Side-chain swaps in a nanobody against a Pallidibacillus glutaredoxin family protein

The starting design was a 117-residue nanobody, modelled against helices and a neighbouring strand of a glutaredoxin family protein from Pallidibacillus. All structures and binding effects here are model predictions, and experiments might show something different.

Target sequence: MVELILYAREGCHLCEEAELQLKVLQTSFPFNVKQIDIETDDQLNLKYGLSIPVIEYKGQVIQEGKIDTGKLILILQKIMEDNGCTI

Starting design: QVQLVESGGGLVQAGGSLRLSCAASGITDDLLAMAWYRQDPGKQRALVARIWVDGVTSYDDSVKGRFTISRDNAKNTVHLQMNSLKPEDTAVYYCNAIDYDTLADYWGQGTQVTVSS

This is the structural model for those sequences.
């Protein structure tokens, strides 16, 4: 139901860390992750190329760069509340 | 020091409308989101609607199509247009804001909405 988009590219260490953190959080929060390689789209590369990894919810950027897991958990709790999901 | 000030609550007949407003002051950075919650006696506060800084909105199913949340980011003000009001909409409504950097919740003191049949 809830879908997060992870904008990333290959060879990005912070992107690999973000992917791992999202997989861990999926054990506690009911969400899916769609990963998009920004190198496949010139407009995405222009938009996010200096900011990756970018975690996005419905067009709202919720974190970028080095992911702060504590802040991400707090934001996820709000997203779950917005969608009527139980944790 | 952040303060949220609500206005616009009151008594209204079923089928009527109210517009709630909430102004945030003392903000040193942007707000990530603003929201309206309601509280029924003996229950925890429940989300009614939220608007995120990039314009994403969410609504409780019971108010979709009747309530509209809007935000003036330049003034850090949020509004809730409440149309087609029903007696079950009677509650204390609280303004909420989330600090962009710290993710702290800020709360108003609440405004009573009473819908009579």
């Amino acid at each position: 139901m809830v879908e997060l988009i992870l904008y990333a590219r290959e060879g990005c260490h912070l992107c690999e860390e973000a992917e791992l953190q999202l997989k861990v959080l999926q054990t506690s929060f009911p969400f899916n992750v769609k990963q998009i390689d920004i190198e496949t789209d010139d407009q995405l590369n222009l938009k996010y190329g200096l900011s990756i990894p970018v975690i996005e919810y419905k067009g709202q950027v919720i974190q970028e760069g080095k992911i702060d897991t504590g802040k991400l958990i707090l934001i996820l709790q709000k997203i779950m509340e917005d969608n009527g999901c139980t944790i | 020091q952040v303060q949220l000030v609500e206005s616009g609550g009151g008594l209204v007949q079923a089928g009527g409308s109210l517009r709630l407003s909430c102004a945030a002051s003392g903000i040193t950075d942007d707000l990530l989101a603003m929201a309206w919650y309601r509280q029924d006696p003996g229950k925890q506060r429940a989300l009614v609607a939220r608007i995120w800084v990039d314009g994403v909105t969410s609504y409780d199913d019971s108010v979709k199509g009747r309530f509209t949340i809007s935000r003036d980011n330049a003034k850090n003000t949020v509004h809730l247009q409440m149309n087609s009001l029903k007696p079950e909409d009677t509650a204390v409504y609280y303004c909420n804001a989330i600090d962009y950097d710290t993710l702290a919740d800020y709360w108003g003191q609440g405004t009573q909405v009473t819908v009579s049949s």

Residues are numbered sequentially along each chain, with no antibody numbering scheme. The binder's CDR2 lay along the target's strand residue Q60, which formed hydrogen bonds with the backbone of V53 and D54. Beside them, binder W52 reached across target Q60, I75, K78 and I79. The target's acidic E81 and D82 met binder R50 and the framework residues Y37, L47 and nearby S58 of CDR2. CDR3 covered the helical stretch from target K71 to K78, while L32 of CDR1 touched target I75.

Each mutant was made from the baseline, meaning the best design up to that point, and compared with it.

Mutant 1. Following D54L/L103Q, the binder was predicted to bind much less tightly, and no reliable pose emerged. Binder D54 had hydrogen-bonded to target Q60 through both backbone and side chain, and L103 had rested against target K71, L74 and I75. Leucine cannot make the side-chain bond, and glutamine put a polar group on a largely greasy patch. Either swap could have been responsible.

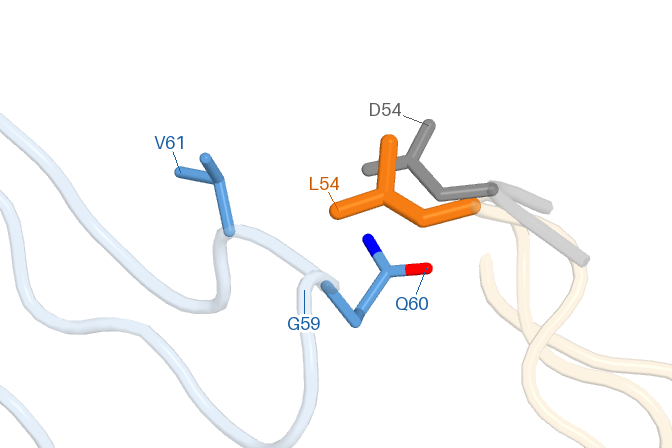
D54L laid onto the baseline pose near target G59, Q60 and V61, with the old side chain gray, the new one orange and target residues blue. In every panel, a dashed line is a polar contact in that particular model; some don't hold up in repeat predictions, and the text doesn't count them.

Mutant 2. In terms of predicted binding, R50N/V56Y was a large step backward, with no dependable placement on the target. Binder R50 had formed salt bridges with target E81 and D82, which short, neutral asparagine cannot reproduce. Tyrosine also added bulk where binder V56 had fitted against target K58 and Q60. The two effects could not be separated.

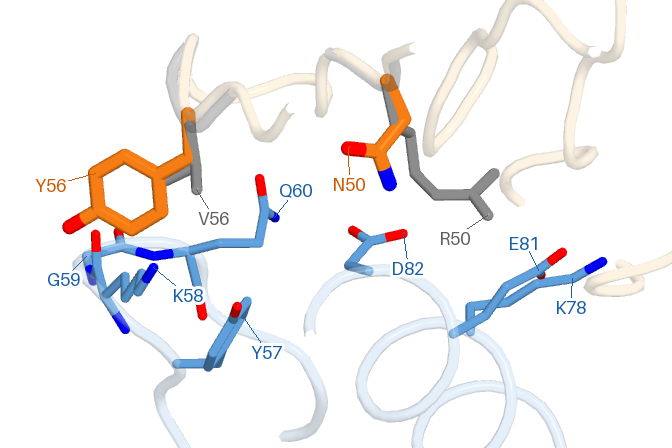
R50N/V56Y laid onto the baseline pose, with target K58, Q60, K78, E81 and D82.

Mutant 3. The L103Y variant was computed to bind less tightly than the baseline. The tyrosine kept leucine's contacts with target K71, L74 and I75 and added a hydrogen bond to the backbone of target I62. Elsewhere, binder R50 came close to the similarly charged target K78. The extra bond brought no net gain, perhaps because the ring was too bulky to sit comfortably against the helix.

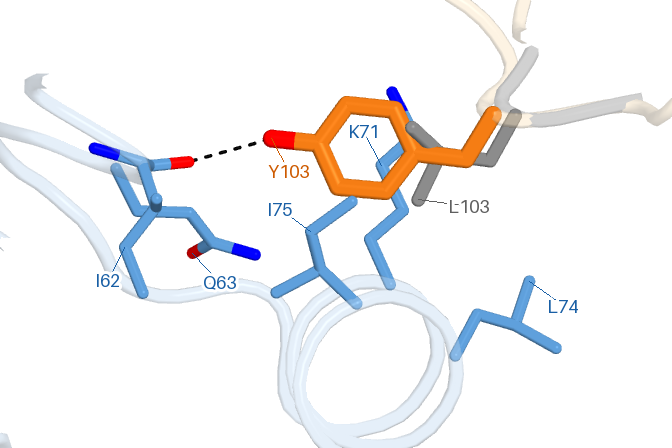
L103Y beside target I62, K71, L74 and I75.

Mutant 4. With W52F/D54G, modelled binding came out far weaker, and the pose was uncertain. Binder W52 had spanned target Q60, I75, K78 and I79 while hydrogen-bonding to D82. Phenylalanine covers less surface and lacks the ring NH for that bond. Glycine removed the binder side chain that had met Q60 and may have loosened the loop, so the loss could not be assigned to one swap.

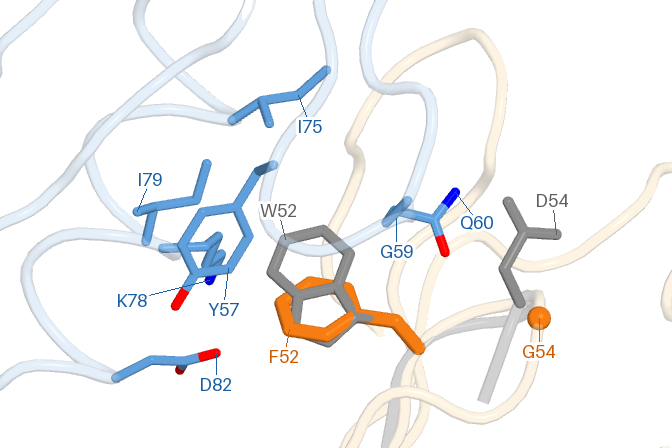
W52F/D54G laid onto the baseline pose, with target Q60, I75, K78, I79 and D82.

Mutant 5. Binding was evaluated for D101P/D105L, which hurt it badly in the prediction and left no trustworthy pose. The backbone of binder D101 had hydrogen-bonded to target K71, and D105 had formed a salt bridge with target K78. Proline restricts the backbone and could have reshaped CDR3, while leucine offered the lysine no counter-charge.

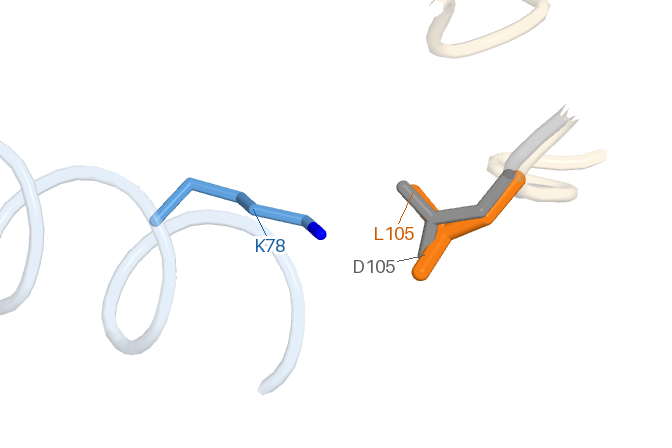
D105L laid onto the baseline pose next to target K78.

Mutant 6. Carrying D105N, the binder was expected to attach far less firmly, and the model could not place it with any certainty. Asparagine is nearly the same size as aspartate and can still form hydrogen bonds, but it is uncharged. This pointed to the salt bridge between binder D105 and target K78 as an important anchor.

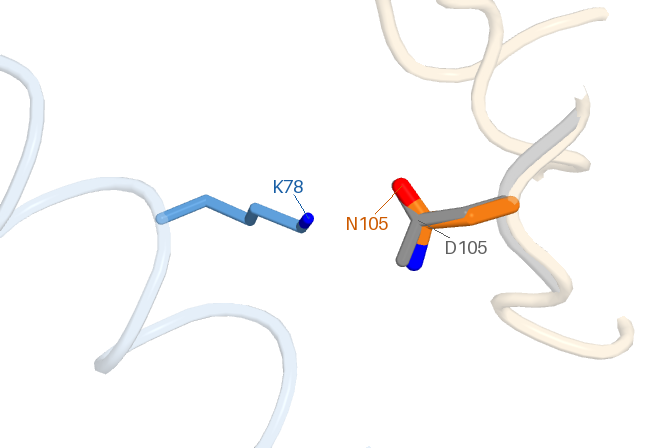
D105N laid onto the baseline pose next to target K78.

Mutant 7. Following R50H/D54Y, predicted binding fell sharply and no convincing pose remained. Histidine is shorter than arginine and mostly neutral, making it a poor partner for target E81 and D82. Tyrosine placed a large ring where binder D54 had sat close to target Q60. Either change might have been enough.

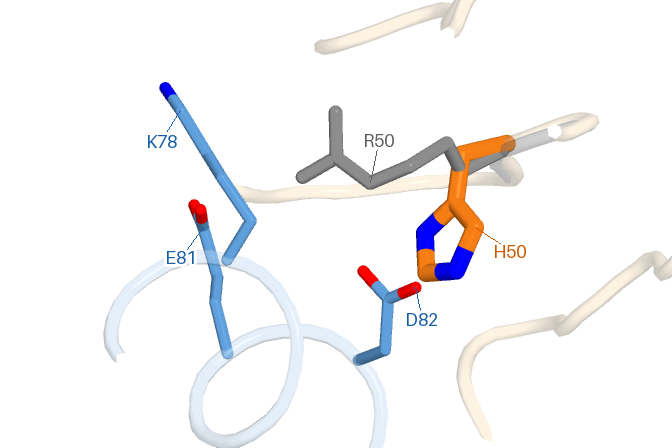
R50H laid onto the baseline pose, with target K78, E81 and D82.

Mutant 8. In terms of predicted binding, L32M was neither a gain nor a loss, and the baseline stayed as it was. Methionine at this CDR1 position touched target I75 as leucine had. The two are nonpolar and similar in size, which probably explained the tolerance.

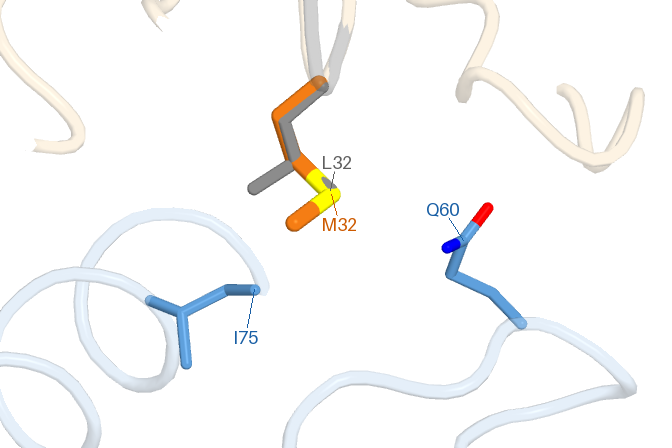
L32M near target Q60 and I75.

Mutant 9. The V56E variant was predicted to bind much less tightly, with no credible pose. Binder V56 had leaned on target K58 and Q60. An acid next to a lysine might seem attractive, but lysine also has a long hydrocarbon stem. Valine may have suited that surface, or supported the CDR2 hairpin, better than flexible, charged glutamate.

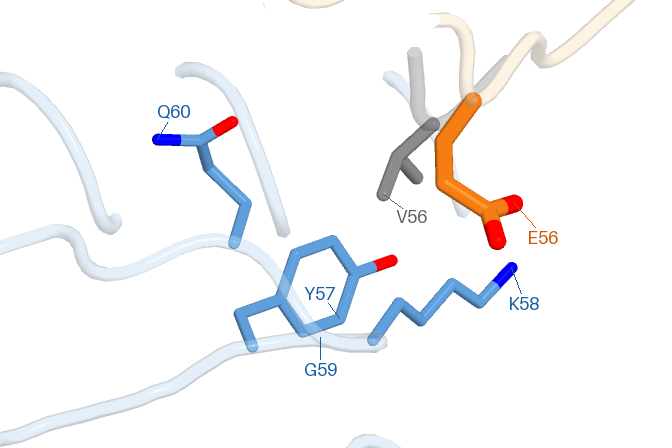
V56E with target Y57, K58, G59 and Q60.

Mutant 10. With S58A/L103Y, computed binding came out weaker than for the baseline. Binder A58 still touched target D82 but lacked serine's hydrogen bond, and Y103 made the same contacts as in mutant 3, with binder R50 again near target K78. Binder W52 lost touch with target Q60, and D54 traded its hydrogen bond to the Q60 side chain for one to the backbone. Since L103Y alone had also been a setback, this said little against S58A.

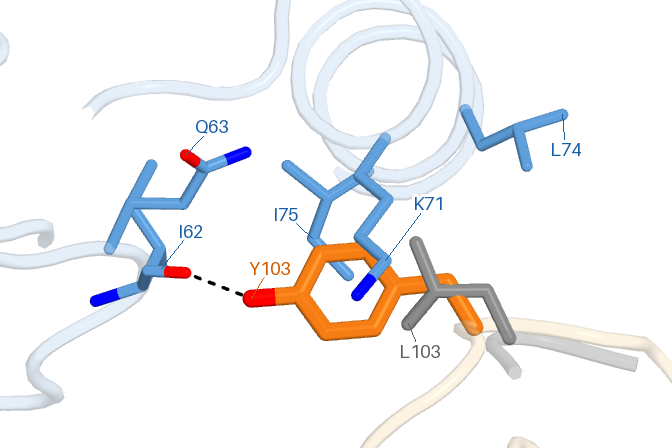
L103Y with target I62, Q63, K71, L74 and I75.

Mutant 11. Binding was evaluated for D54Y alone, which hurt it severely in the model and gave no reliable pose. Binder D54 had sat where CDR2 met the backbone and side chain of target Q60, and a large ring may have obstructed that close approach. This swap could by itself have accounted for the result of mutant 7.

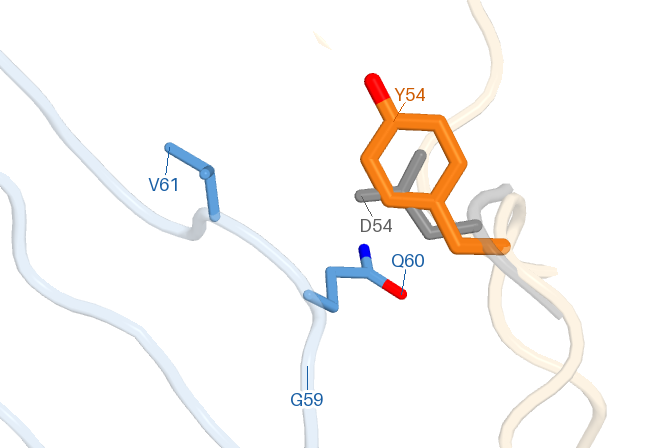
D54Y beside target G59, Q60 and V61.

Mutant 12. Carrying R50Y/V53N, the binder was expected to attach much less firmly, and its placement was unresolved. Tyrosine could not replace the salt bridges from binder R50 to target E81 and D82. Binder V53 had bonded to target Q60 through its backbone, which asparagine could in principle still do. The lost charge was therefore the likelier cause, though it was not isolated.

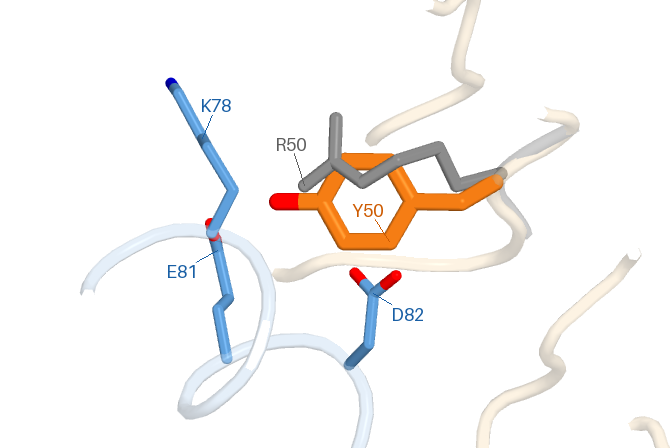
R50Y laid onto the baseline pose, with target K78, E81 and D82.

Mutant 13. Following V53A/D54S/S58A, the binder was predicted to bind more tightly, and this became the baseline. Binder A53 and S54 kept the backbone hydrogen bonds to target Q60, and serine preserved the side-chain bond without a charge. Binder A58 gave up the hydrogen bond to target D82 but stayed in contact, while binder L32 newly reached Q60. Smaller side chains may have let CDR2 settle more comfortably, but no single swap could be credited.

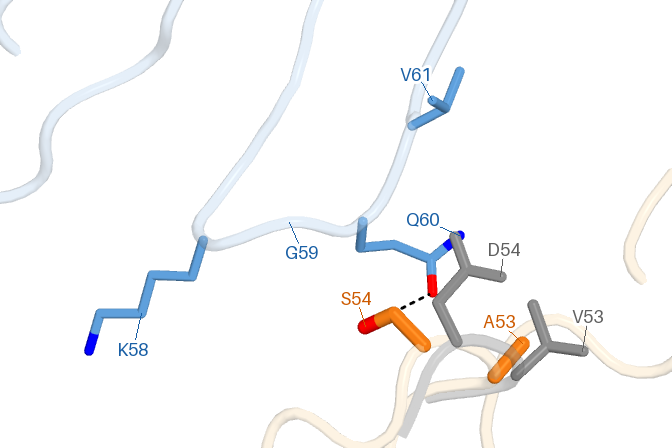
V53A/D54S with target K58, G59, Q60 and V61.

Mutant 14. In terms of predicted binding, A53L/S54A was an improvement, and both swaps were carried forward. Binder A54 lost the side-chain hydrogen bond to target Q60 but still touched it, and both backbone bonds survived. Binder R50 moved near target K78, so that like-charge approach did not rule out a gain. The contacts did not explain the improvement, but they suggested that position 54 needed compactness more than polarity.

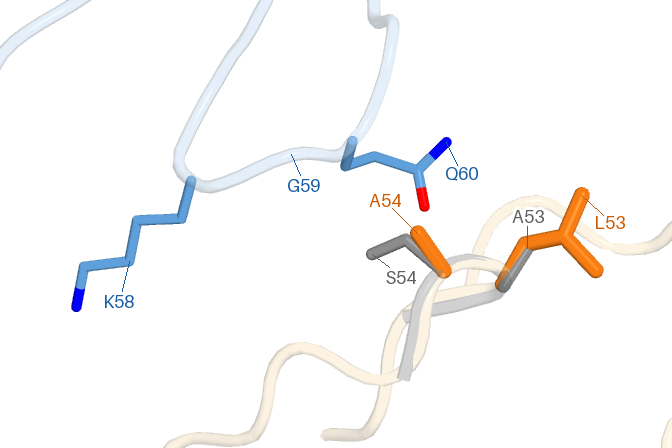
A53L/S54A with target K58, G59 and Q60.

Mutant 15. The L103A variant was computed to bind more tightly and became the new baseline. Alanine kept contact with target L74 and I75 but no longer reached K71. The backbone of binder Y100 gained a hydrogen bond to K71, and binder R50 was no longer close to target K78. Removing bulk may have let CDR3 seat better on the helix, consistent with the setback from tyrosine here.

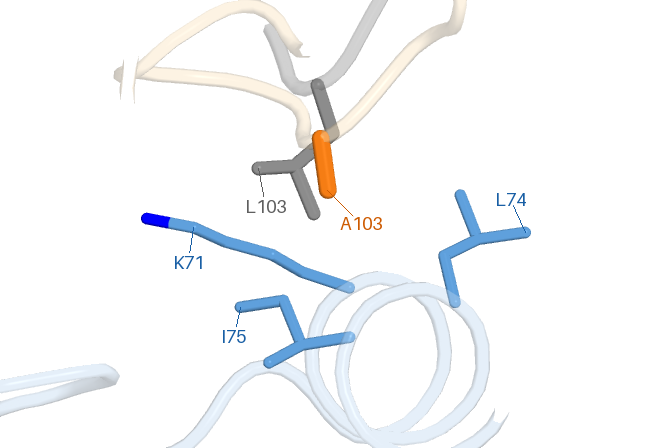
L103A against target K71, L74 and I75.

Mutant 16. With A58F, modelled binding came out weaker than for the baseline. Binder A58 had touched only target D82, whereas the ring also reached target Y57 and K58. The wider contact did not pay, possibly because a large nonpolar group shielded the D82 carboxylate from water without offering it a partner.

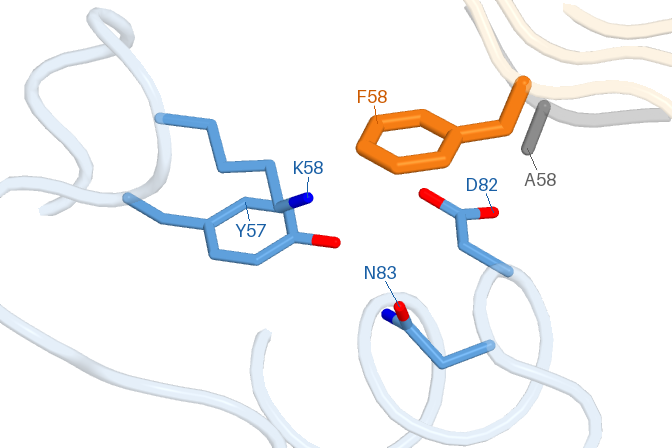
A58F among target Y57, K58, D82 and N83.

Mutant 17. Binding was evaluated for A58L, which hurt it greatly in the prediction, so alanine stayed. Leucine touched target D82 as alanine had, and binder W52 gained a contact with target Y57. Crowding beside D82 was again plausible, although the contacts did not explain why leucine fared worse than the larger phenylalanine.

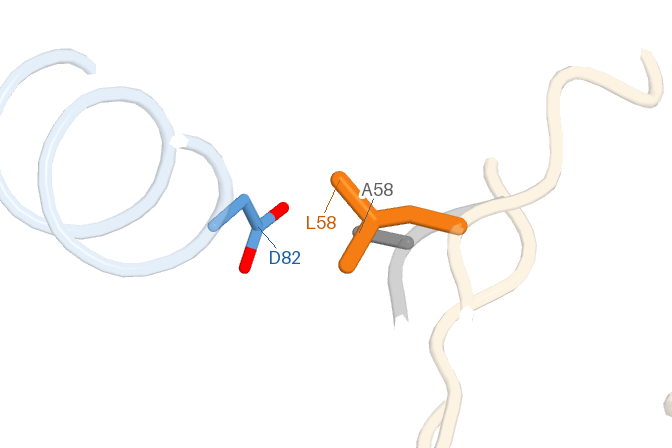
A58L next to target D82.

The best design overall was mutant 15, which differed from the start by V53L/D54A/S58A/L103A. It was predicted to bind far better than the starting design, and its interface was modelled with confidence.

Final design: QVQLVESGGGLVQAGGSLRLSCAASGITDDLLAMAWYRQDPGKQRALVARIWLAGVTAYDDSVKGRFTISRDNAKNTVHLQMNSLKPEDTAVYYCNAIDYDTAADYWGQGTQVTVSS

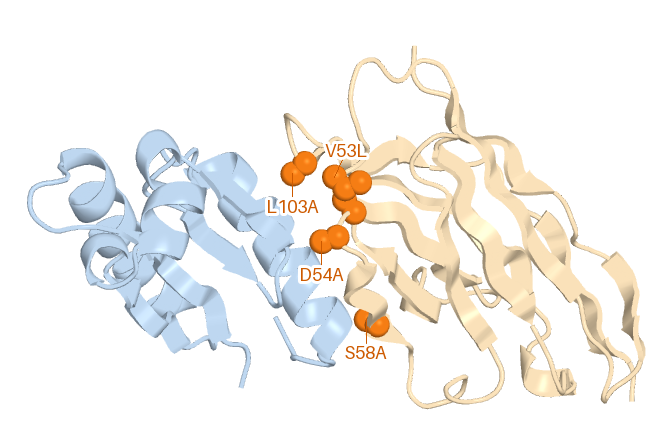
The final complex, with the target pale blue, the binder pale orange and side chains that differ from the start shown as orange spheres.

The predictions favored keeping the binder's charged and aromatic anchors. The clearest case was the acid at 105 opposite target K78, where even asparagine caused a large loss. They also favored R50 against target E81 and D82, and W52 across target I75, K78 and I79, although those two were only changed alongside other swaps. Binder Y37, L47 and I98 contributed contacts but were never varied.

Around those anchors, the predictions favored small side chains and backbone hydrogen bonds, from binder 53 and 54 to target Q60 and from binder 100 and 101 to target K71. The best design had alanine at 54, 58 and 103. Position 53 accepted valine, alanine or leucine, 32 accepted leucine or methionine, and 56 did best as valine. The swaps to avoid were tyrosine at 54 or 103, leucine or phenylalanine at 58, glutamate at 56, and loss of the charge at 105.